User: The target is a bacterial ABM domain-containing protein: MSKKVYCIAQFLPKPGQEQALFQVLQALEPNTLREDGCQQYIVTRHIPSPFAEGESFPIVFNEIWRDMASFEAHCQRTEIKSFFERYCLAEDGLAAKWNVCVYSDEPAQYERSPPPGLTLMQ

The starting binder is a nanobody: QLQLVESGGGLVQAGGSMRLSCAASGTISIDVVGWHRQAPGKQRELVAKIDGDSTYYDDSVKGRFTISRDNTKNTVYLQMNSLKVEDTAVYYCAARYKKVAIFWYWGQGTQVTVSS

The predicted pose of the binder on its target:
């Protein structure tokens, strides 16, 4: 049975590059929203609030995918790979750091141990 | 964009040997490389992987297959010895950058057929 996948993709822009990075990330929305299984795909900015004082990356994608397969297919799109190559990996890119996590609204099926931070693969 | 091209597949009799090659193109270093295979009607499965100094082999190929890498040629190899009919599959080269873990680059695959 397919289960929704919630994704939070966080980006730290290089100094002076927040608006440029936001615009490039926002430009990913039209084609991504046309993907099979994309239910939400919107880039947002962190805002201060006295009712939510936690720390966050300045730029965060809020995504909902029909299932893990649709999320994985998204990650394999040429446009997504090209974004990371041009703006994250390249020396003249716009992002200093990024962190991509996925979540489920289902009960845990096993005992949780502390994660080691970003998972490289598996 | 990084491109991967496999070569070396074909027909071989059981007990024989075969060497697959995967040439990588691109301007950014790749840090994780591997071979996967997909037999008819089965899911794609990891066969062997190099991740930095670490090497992984699936239990079904340990002692028979050897993954290696030639950094000067930007090429990955899979040496397959003592081949079995059960090794028949399309073999895919895979690679990714260590800093970006959300996607892999895949080759188009090369058919390996082991006849008895």
């Amino acid at each position: 049975m397919s289960k929704k996948v919630y994704c939070i993709a966080q980006f730290l822009p290089k100094p002076g590059q927040e608006q440029a990075l936001f615009q490039v990330l926002q430009a990913l929305e039209p084609n991504t929203l046309r993907e099979d299984g994309c239910q939400q795909y919107i880039v947002t900015r962190h805002i201060p609030s006295p009712f939510a004082e936690g720390e966050s990356f300045p730029i965060v994608f809020n995504e909902i995918w029909r299932d893990m397969a649709s999320f994985e297919a998204h990650c394999q799109r040429t446009e997504i790979k090209s974004f990371f190559e041009r703006y994250c990996l390249a020396e003249d890119g716009l992002a200093a750091k990024w962190n991509v996590c996925v979540y489920s609204d289902e009960p845990a099926q096993y005992e949780r141990s502390p994660p080691p931070g970003l998972t490289l693969m598996q | 964009q990084l491109q991967l091209v496999e070569s070396g597949g074909g027909l071989v009799q059981a007990g024989g040997s075969m060497r697959l090659s995967c040439a990588a193109s691109g301007t950014i270093s790749i840090d994780v490389v591997g071979w996967h295979r997909q037999a008819p009607g089965k899911q794609r499965e990891l066969v062997a992987k190099i991740d930095g100094d670490s090497t992984y082999y699936d239990d079904s190929v340990k002692g028979r297959f050897t993954i290696s890498r030639d950094n000067t040629k930007n090429t990955v190899y899979l040496q397959m010895n003592s081949l079995k009919v059960e090794d028949t599959a399309v073999y895919y080269c895979a690679a990714r950058y260590k800093k970006v873990a959300i996607f892999w680059y895949w080759g188009q695959g090369t058919q390996v057929t082991v006849s008895s």

Where do they meet?

Advisor: The site is mostly helical, with target C75, F84 and L89 forming a hydrophobic surface alongside the strand residues W98 and V100. Target K81, S82 and E85 offer polar partners. The nanobody covers this area with CDR3, between Y97 and Y105, and its framework Q1 hydrogen-bonds to target S82. Numbering is sequential along each chain and follows no antibody scheme. All the structures and changes in binding described here come from computation, not measurement.

User: What does Y105E do to the nanobody?

Advisor: Computed binding goes down sharply. In the parent, meaning the best design so far, Y105 lies against target K81 and hydrogen-bonds to target E85. With glutamate there, no reliable binding arrangement emerges. Losing the ring probably costs packing, and the new negative charge may repel that target glutamate.

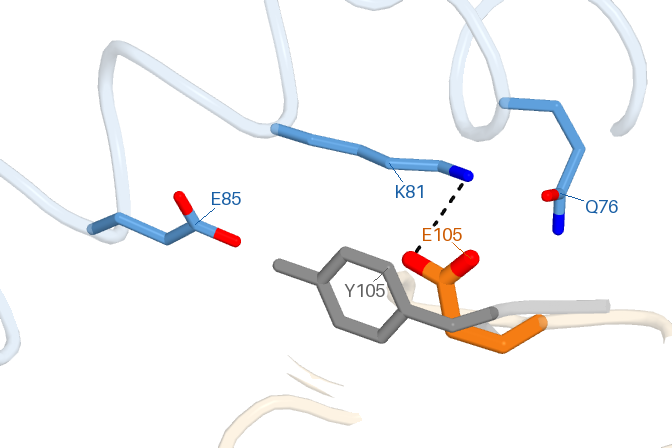
Y105E is shown near target Q76, K81 and E85, with the old side chain gray, the new one orange and target residues blue. Dashes in these pictures mark polar contacts in a single prediction; only those that persist from model to model count as bonds in the text.

User: What about V32L+K99L+F103M+Y105D?

Advisor: This variant is predicted to destabilize the complex greatly, and it cannot be placed with confidence. V32 in CDR1 has no lasting contact in the parent, but K99 touches target L89, F103 touches target K81 and F84, and Y105 again becomes an acid. That change could be enough, though the effects cannot be separated.

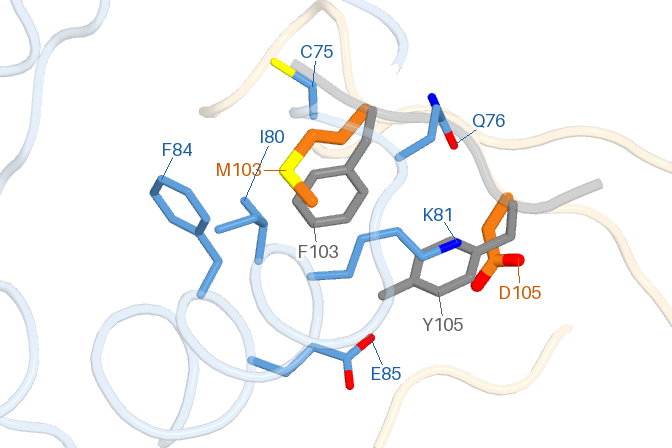
F103M and Y105D are shown with target C75, Q76, K81, F84 and E85.

User: And V32I+W104H?

Advisor: Computed binding falls steeply, leaving no dependable model of the complex. The parent's W104 bonds to target K81 through its backbone, which histidine could also do, and V32 has no steady partner on the target. The contacts do not explain this loss.

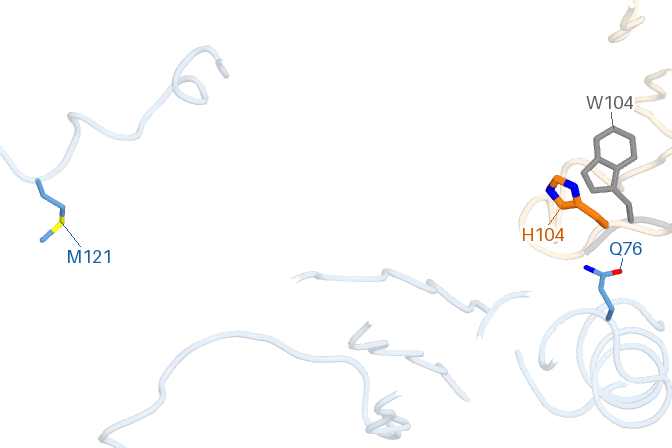
W104H appears beside target Q76 and M121.

User: How does I102L fare alone?

Advisor: Computed binding is essentially unchanged, so the parent stays. Leucine at this CDR3 position meets target C75, F84 and V100, just as isoleucine does. The hydrophobic patch seems to accept either shape.

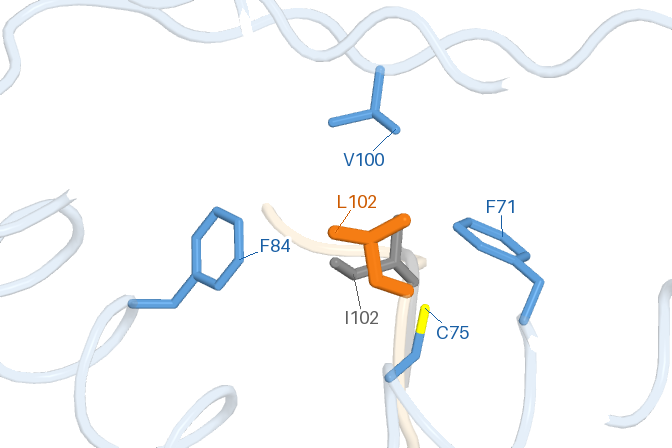
I102L is drawn with target F71, C75, F84 and V100.

User: What happens with V32I+K99P+I102L+Y105Q?

Advisor: The prediction is a strongly destabilized complex with no settled geometry. The parent's K99 makes a backbone hydrogen bond to target W98, which proline, rigid and lacking an amide hydrogen, could disturb. Y105Q also removes the ring that rests on target K81. Either may contribute.

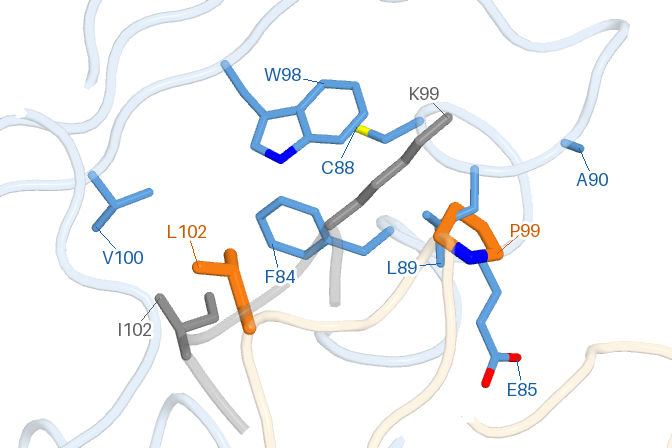
I102L and K99P, laid onto the parent's pose, are shown near target F84, L89, W98 and V100.

User: And V32A+K99R+V100M+F103I?

Advisor: Computed binding goes far down, and the variant's position is uncertain. In the parent, binder V100 fits among target F84, L89 and W98, while F103 covers target K81 and F84. A longer methionine or a beta-branched isoleucine may fit poorly there, but neither is tested alone.

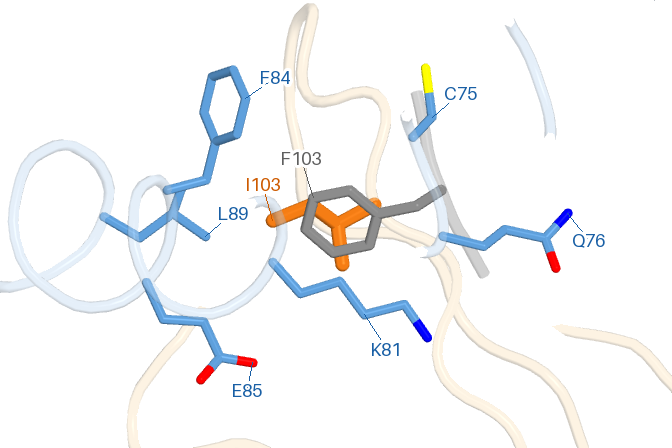
F103I is shown among target C75, K81, F84, E85 and L89.

User: What does Y97N+I102W give?

Advisor: It is predicted to destabilize the complex. Y97 in CDR3 leans on target L89, and the shorter asparagine loses that contact. W102 keeps the isoleucine's partners and also reaches target W98, while Y105 gains packing against target E85. The loss at 97 may outweigh these additions, or tryptophan may be too bulky.

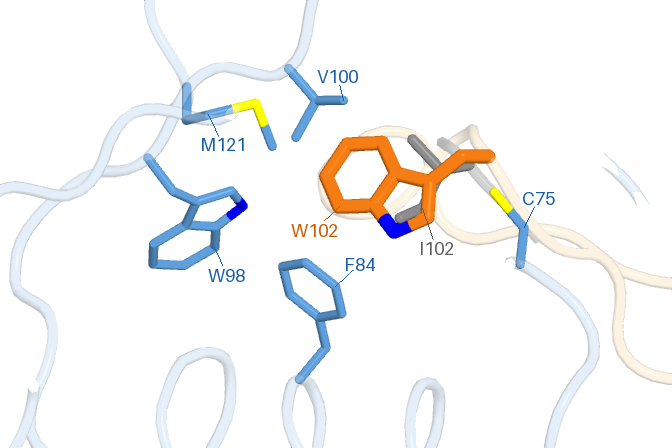
I102W appears with target C75, F84, W98, V100 and M121.

User: What about F103L+W104L?

Advisor: Computed binding goes up, and this variant becomes the parent. L103 keeps target K81 and F84 and adds E85 and L89. The L104 backbone bonds to target Q76 as well as K81. Nearby, K99 gains a hydrogen bond to the backbone of target L89 and packing against target W98, and binder V100 reaches target C88. The smaller side chains may let the loop settle closer, though the credit belongs to the pair.

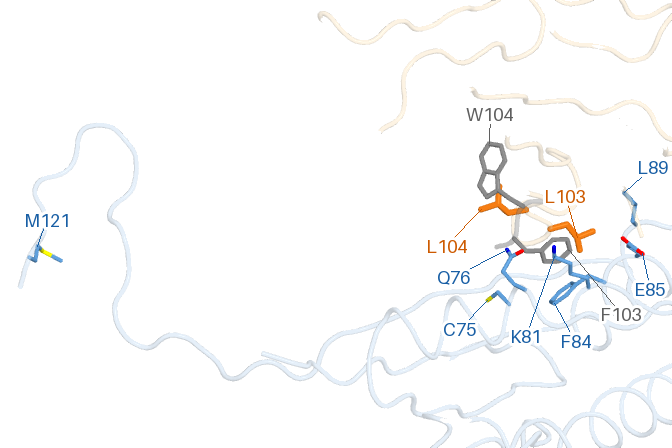
F103L and W104L are drawn with target Q76, K81, F84, E85 and L89.

User: How does L104F+Y105F compare with that parent?

Advisor: Computed binding drops a long way, and no clear bound arrangement remains. F105 keeps a ring but lacks the hydroxyl, the likely donor to target E85, which suggests that this bond matters. Added bulk at 104, whose backbone bonds to target Q76 and K81, may also play a part.

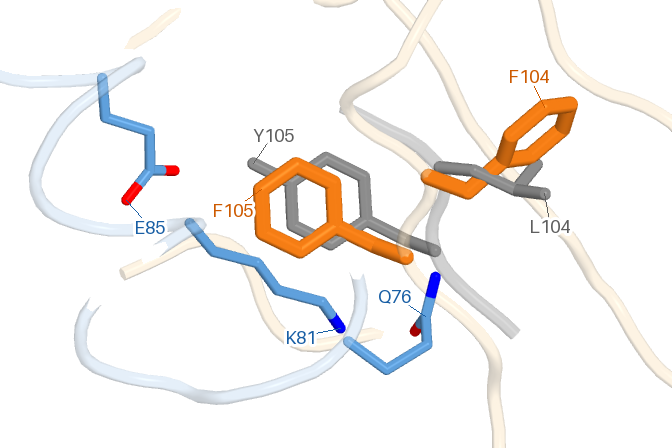
L104F and Y105F are shown beside target Q76, K81 and E85.

User: And I28V+I102L+L103I+Y105N?

Advisor: These changes are predicted to destabilize the complex severely, leaving its structure uncertain. They shorten I28 in CDR1, which touches target L89, alter the branching of L103 against the target helix, and remove the Y105 ring. I102L is neutral in the starting design, so suspicion falls more on the other three.

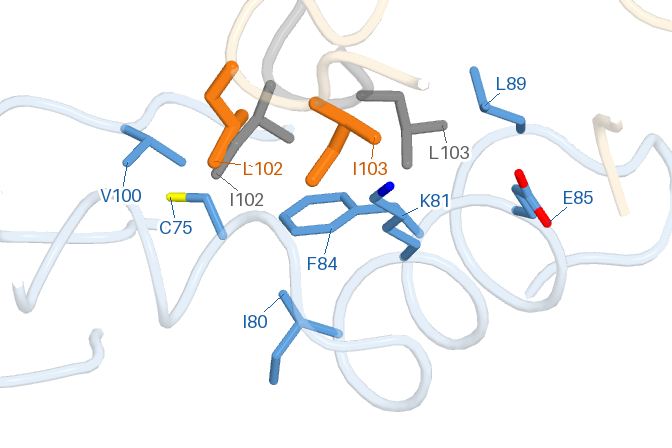
L103I and I102L appear with target C75, K81, F84, L89 and V100.

User: What does V33M+D53G+Y56E+I102F do?

Advisor: It is predicted to stabilize the complex, and all four changes carry forward. F102 stays on target F84 and V100, gives up C75, and gains a backbone bond to target Q76. Position 33 in CDR1 and positions 53 and 56 in CDR2 have no steady target contact before or after.

Elsewhere, Q1 switches its hydrogen bond from target S82 to T78, and both I28 and the L2 backbone engage target E85. K99 loses its bond to target L89, and binder V100 leaves target C88. Phenylalanine plausibly suits the hydrophobic patch, but its share of the gain is unknown.

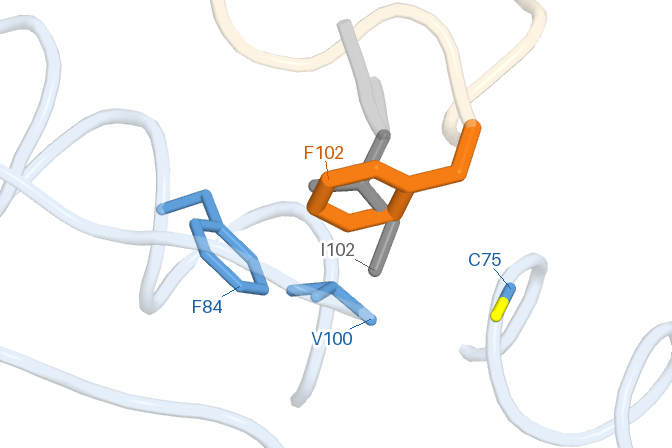
I102F is shown against target C75, F84 and V100.

User: What about K99M+Y105W?

Advisor: Computed binding goes down. M99 holds on to target W98 but loses L89. W105 retains the contact with target K81 and the bond to E85, and also packs against that glutamate, yet Q1 loses its contacts with target T78 and K81. The larger ring may crowd the nanobody's N-terminus, though the loss at 99 could matter too.

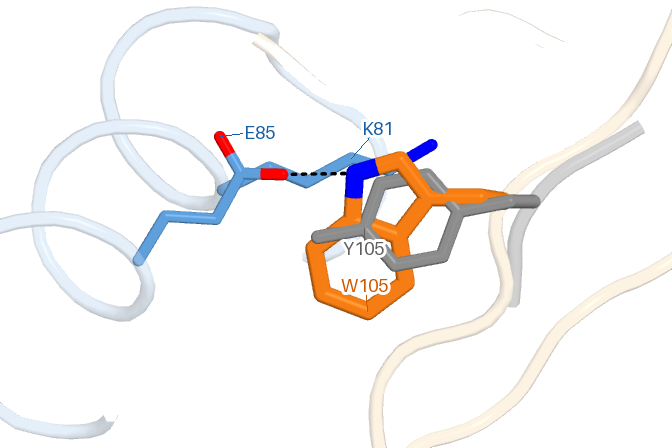
Y105W is drawn beside target K81 and E85.

User: And I30P?

Advisor: Computed binding rises, so P30 joins the parent. Neither residue at this CDR1 position contacts the target steadily. Q1 regains its bond to target S82, packs against E85, and now bonds to the backbone of T78 in place of its side chain. Meanwhile I28 loses target E85, and F102 loses its bond to target Q76. The effect looks indirect, perhaps from proline stiffening CDR1.

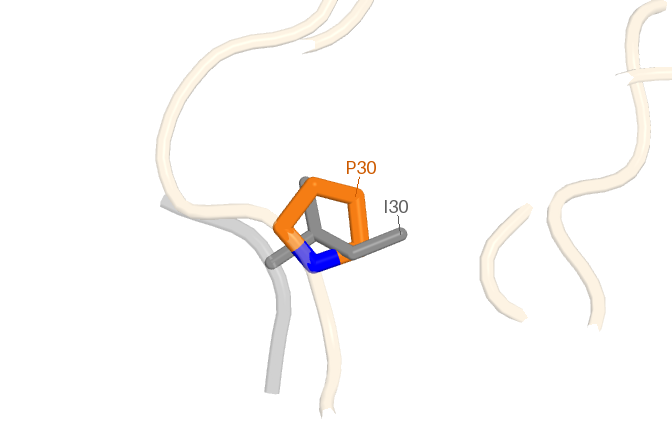
I30P is shown with no target residue close enough to draw.

User: What does A101P do?

Advisor: Computed binding stays about level, and the change is not kept. Neither alanine nor proline at this CDR3 position has a lasting target contact. F102 recovers its backbone bond to target Q76, with no evident benefit.

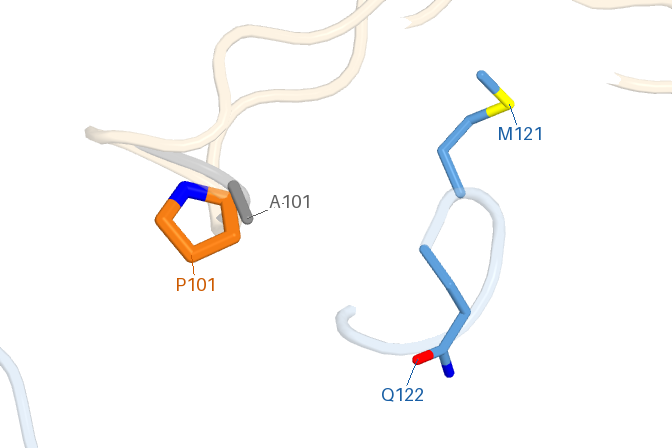
A101P appears near target M121 and Q122.

User: How about R96Q+V100Y+A101G+L103V?

Advisor: A large destabilization is predicted, and the nanobody shifts on the target. Q96 picks up target T119 and L120, but Y100 trades target W98 for K81, and V103 loses target F84. The bonds from Q1 to target S82 and from L104 to target K81 disappear, as does K99's contact with target L89. Tyrosine may be too large for the valine's niche, although any of these CDR3 changes could move the loop.

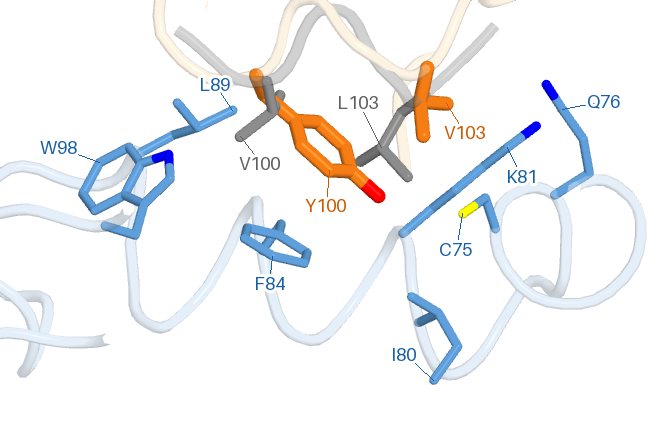
V100Y and L103V are shown with target C75, K81, F84, L89 and W98.

User: And I28E+Y97W+V100W+L103P?

Advisor: Computed binding goes down heavily, with no trustworthy placement. Binder I28, Y97 and V100 all surround target L89 in the parent, so this variant brings charge and bulk to a hydrophobic cluster. Proline also replaces the leucine lying on target C75, K81 and F84. Each change is a plausible cause.

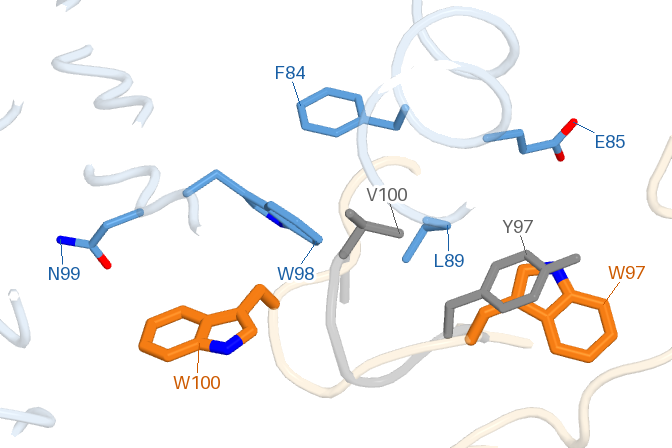
V100W and Y97W are drawn near target F84, E85, L89 and W98.

User: What happens with K98E?

Advisor: Predicted stability is about the same, and the parent keeps K98. Although it lies in CDR3, this position makes no steady target contact with either charge, which probably explains the tolerance.

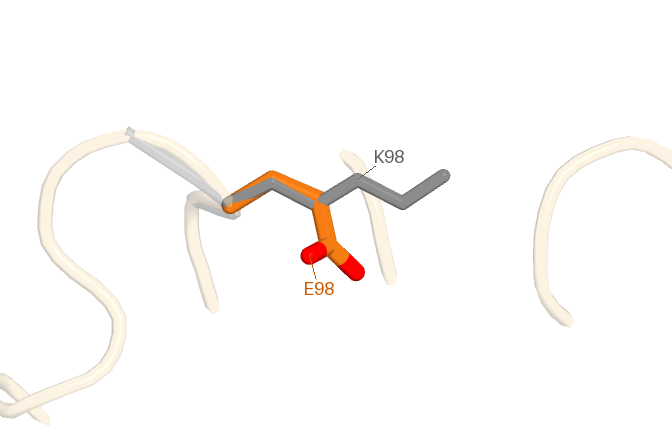
K98E is shown without target residues, as none is near enough.

User: What about Y97I+V100T+L104W+Y105L?

Advisor: Computed binding is much lower, and the complex has no well-defined arrangement. The variant removes the tyrosines that meet target L89, K81 and E85, and puts a hydroxyl where binder V100 meets hydrophobic residues. It also restores the bulky W104. The individual costs are unresolved.

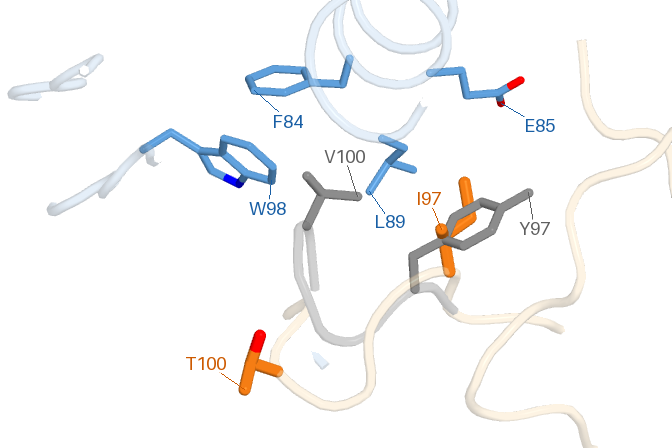
V100T and Y97I, laid onto the parent's pose, appear with target F84, E85, L89 and W98.

User: And Y97K?

Advisor: This single change is predicted to destabilize the complex greatly. Lysine loses the tyrosine's contact with target L89. Although I28 gains target E85, both Q1 and L2 lose it, and Q1 also loses its bond to the target T78 backbone. The tyrosine ring seems to cover the target leucine and may help position the nanobody's N-terminus.

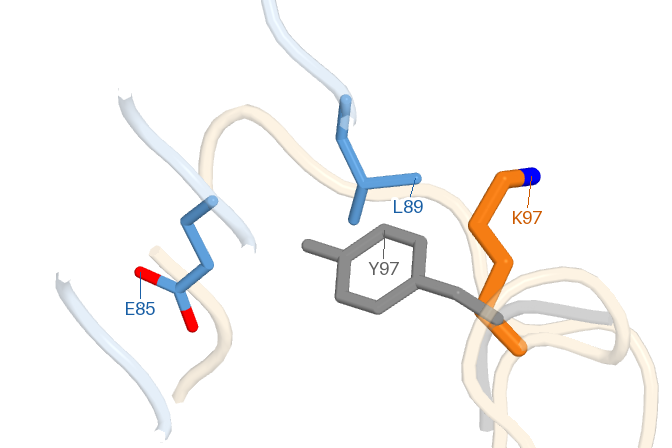
Y97K is shown beside target E85 and L89.

User: Which design is best overall?

Advisor: It is the one carrying I30P+V33M+D53G+Y56E+I102F+F103L+W104L. Its computed binding is far above that of the start, and its interface is predicted with confidence.

Its sequence is: QLQLVESGGGLVQAGGSMRLSCAASGTISPDVMGWHRQAPGKQRELVAKIDGGSTEYDDSVKGRFTISRDNTKNTVYLQMNSLKVEDTAVYYCAARYKKVAFLLYWGQGTQVTVSS

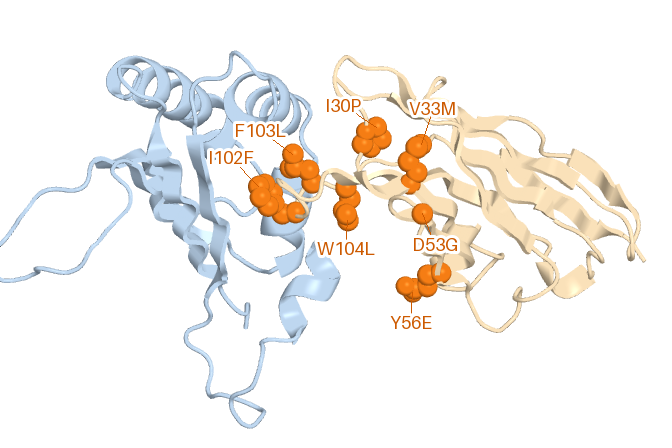
The whole final complex shows the target in pale blue and the binder in pale orange, with side chains that differ from the start as orange spheres.

User: What does this target want from a binder?

Advisor: The predictions favor a closely fitted hydrophobic CDR3 over target C75, F84, L89, W98 and V100. On the binder, that means a compact valine at 100, a hydrophobic residue such as phenylalanine at 102, and leucines at 103 and 104. Binder I28, Y97 and K99 enclose target L89. Hydrogen bonds border this core: binder Y105 and the L2 backbone reach target E85, Q1 reaches target T78 and S82, and the backbones of K99 and L104 hold target W98 and K81. Away from the contacts, proline is favored at binder position 30, while K98E and A101P make little difference.

The clearest things to avoid are lysine at 97 and glutamate at 105, each very costly alone. Every variant that replaces either tyrosine lowers computed binding, so both are best kept. Variants replacing binder I28, V32, K99 or V100 also fare poorly, though that evidence comes only from combined changes.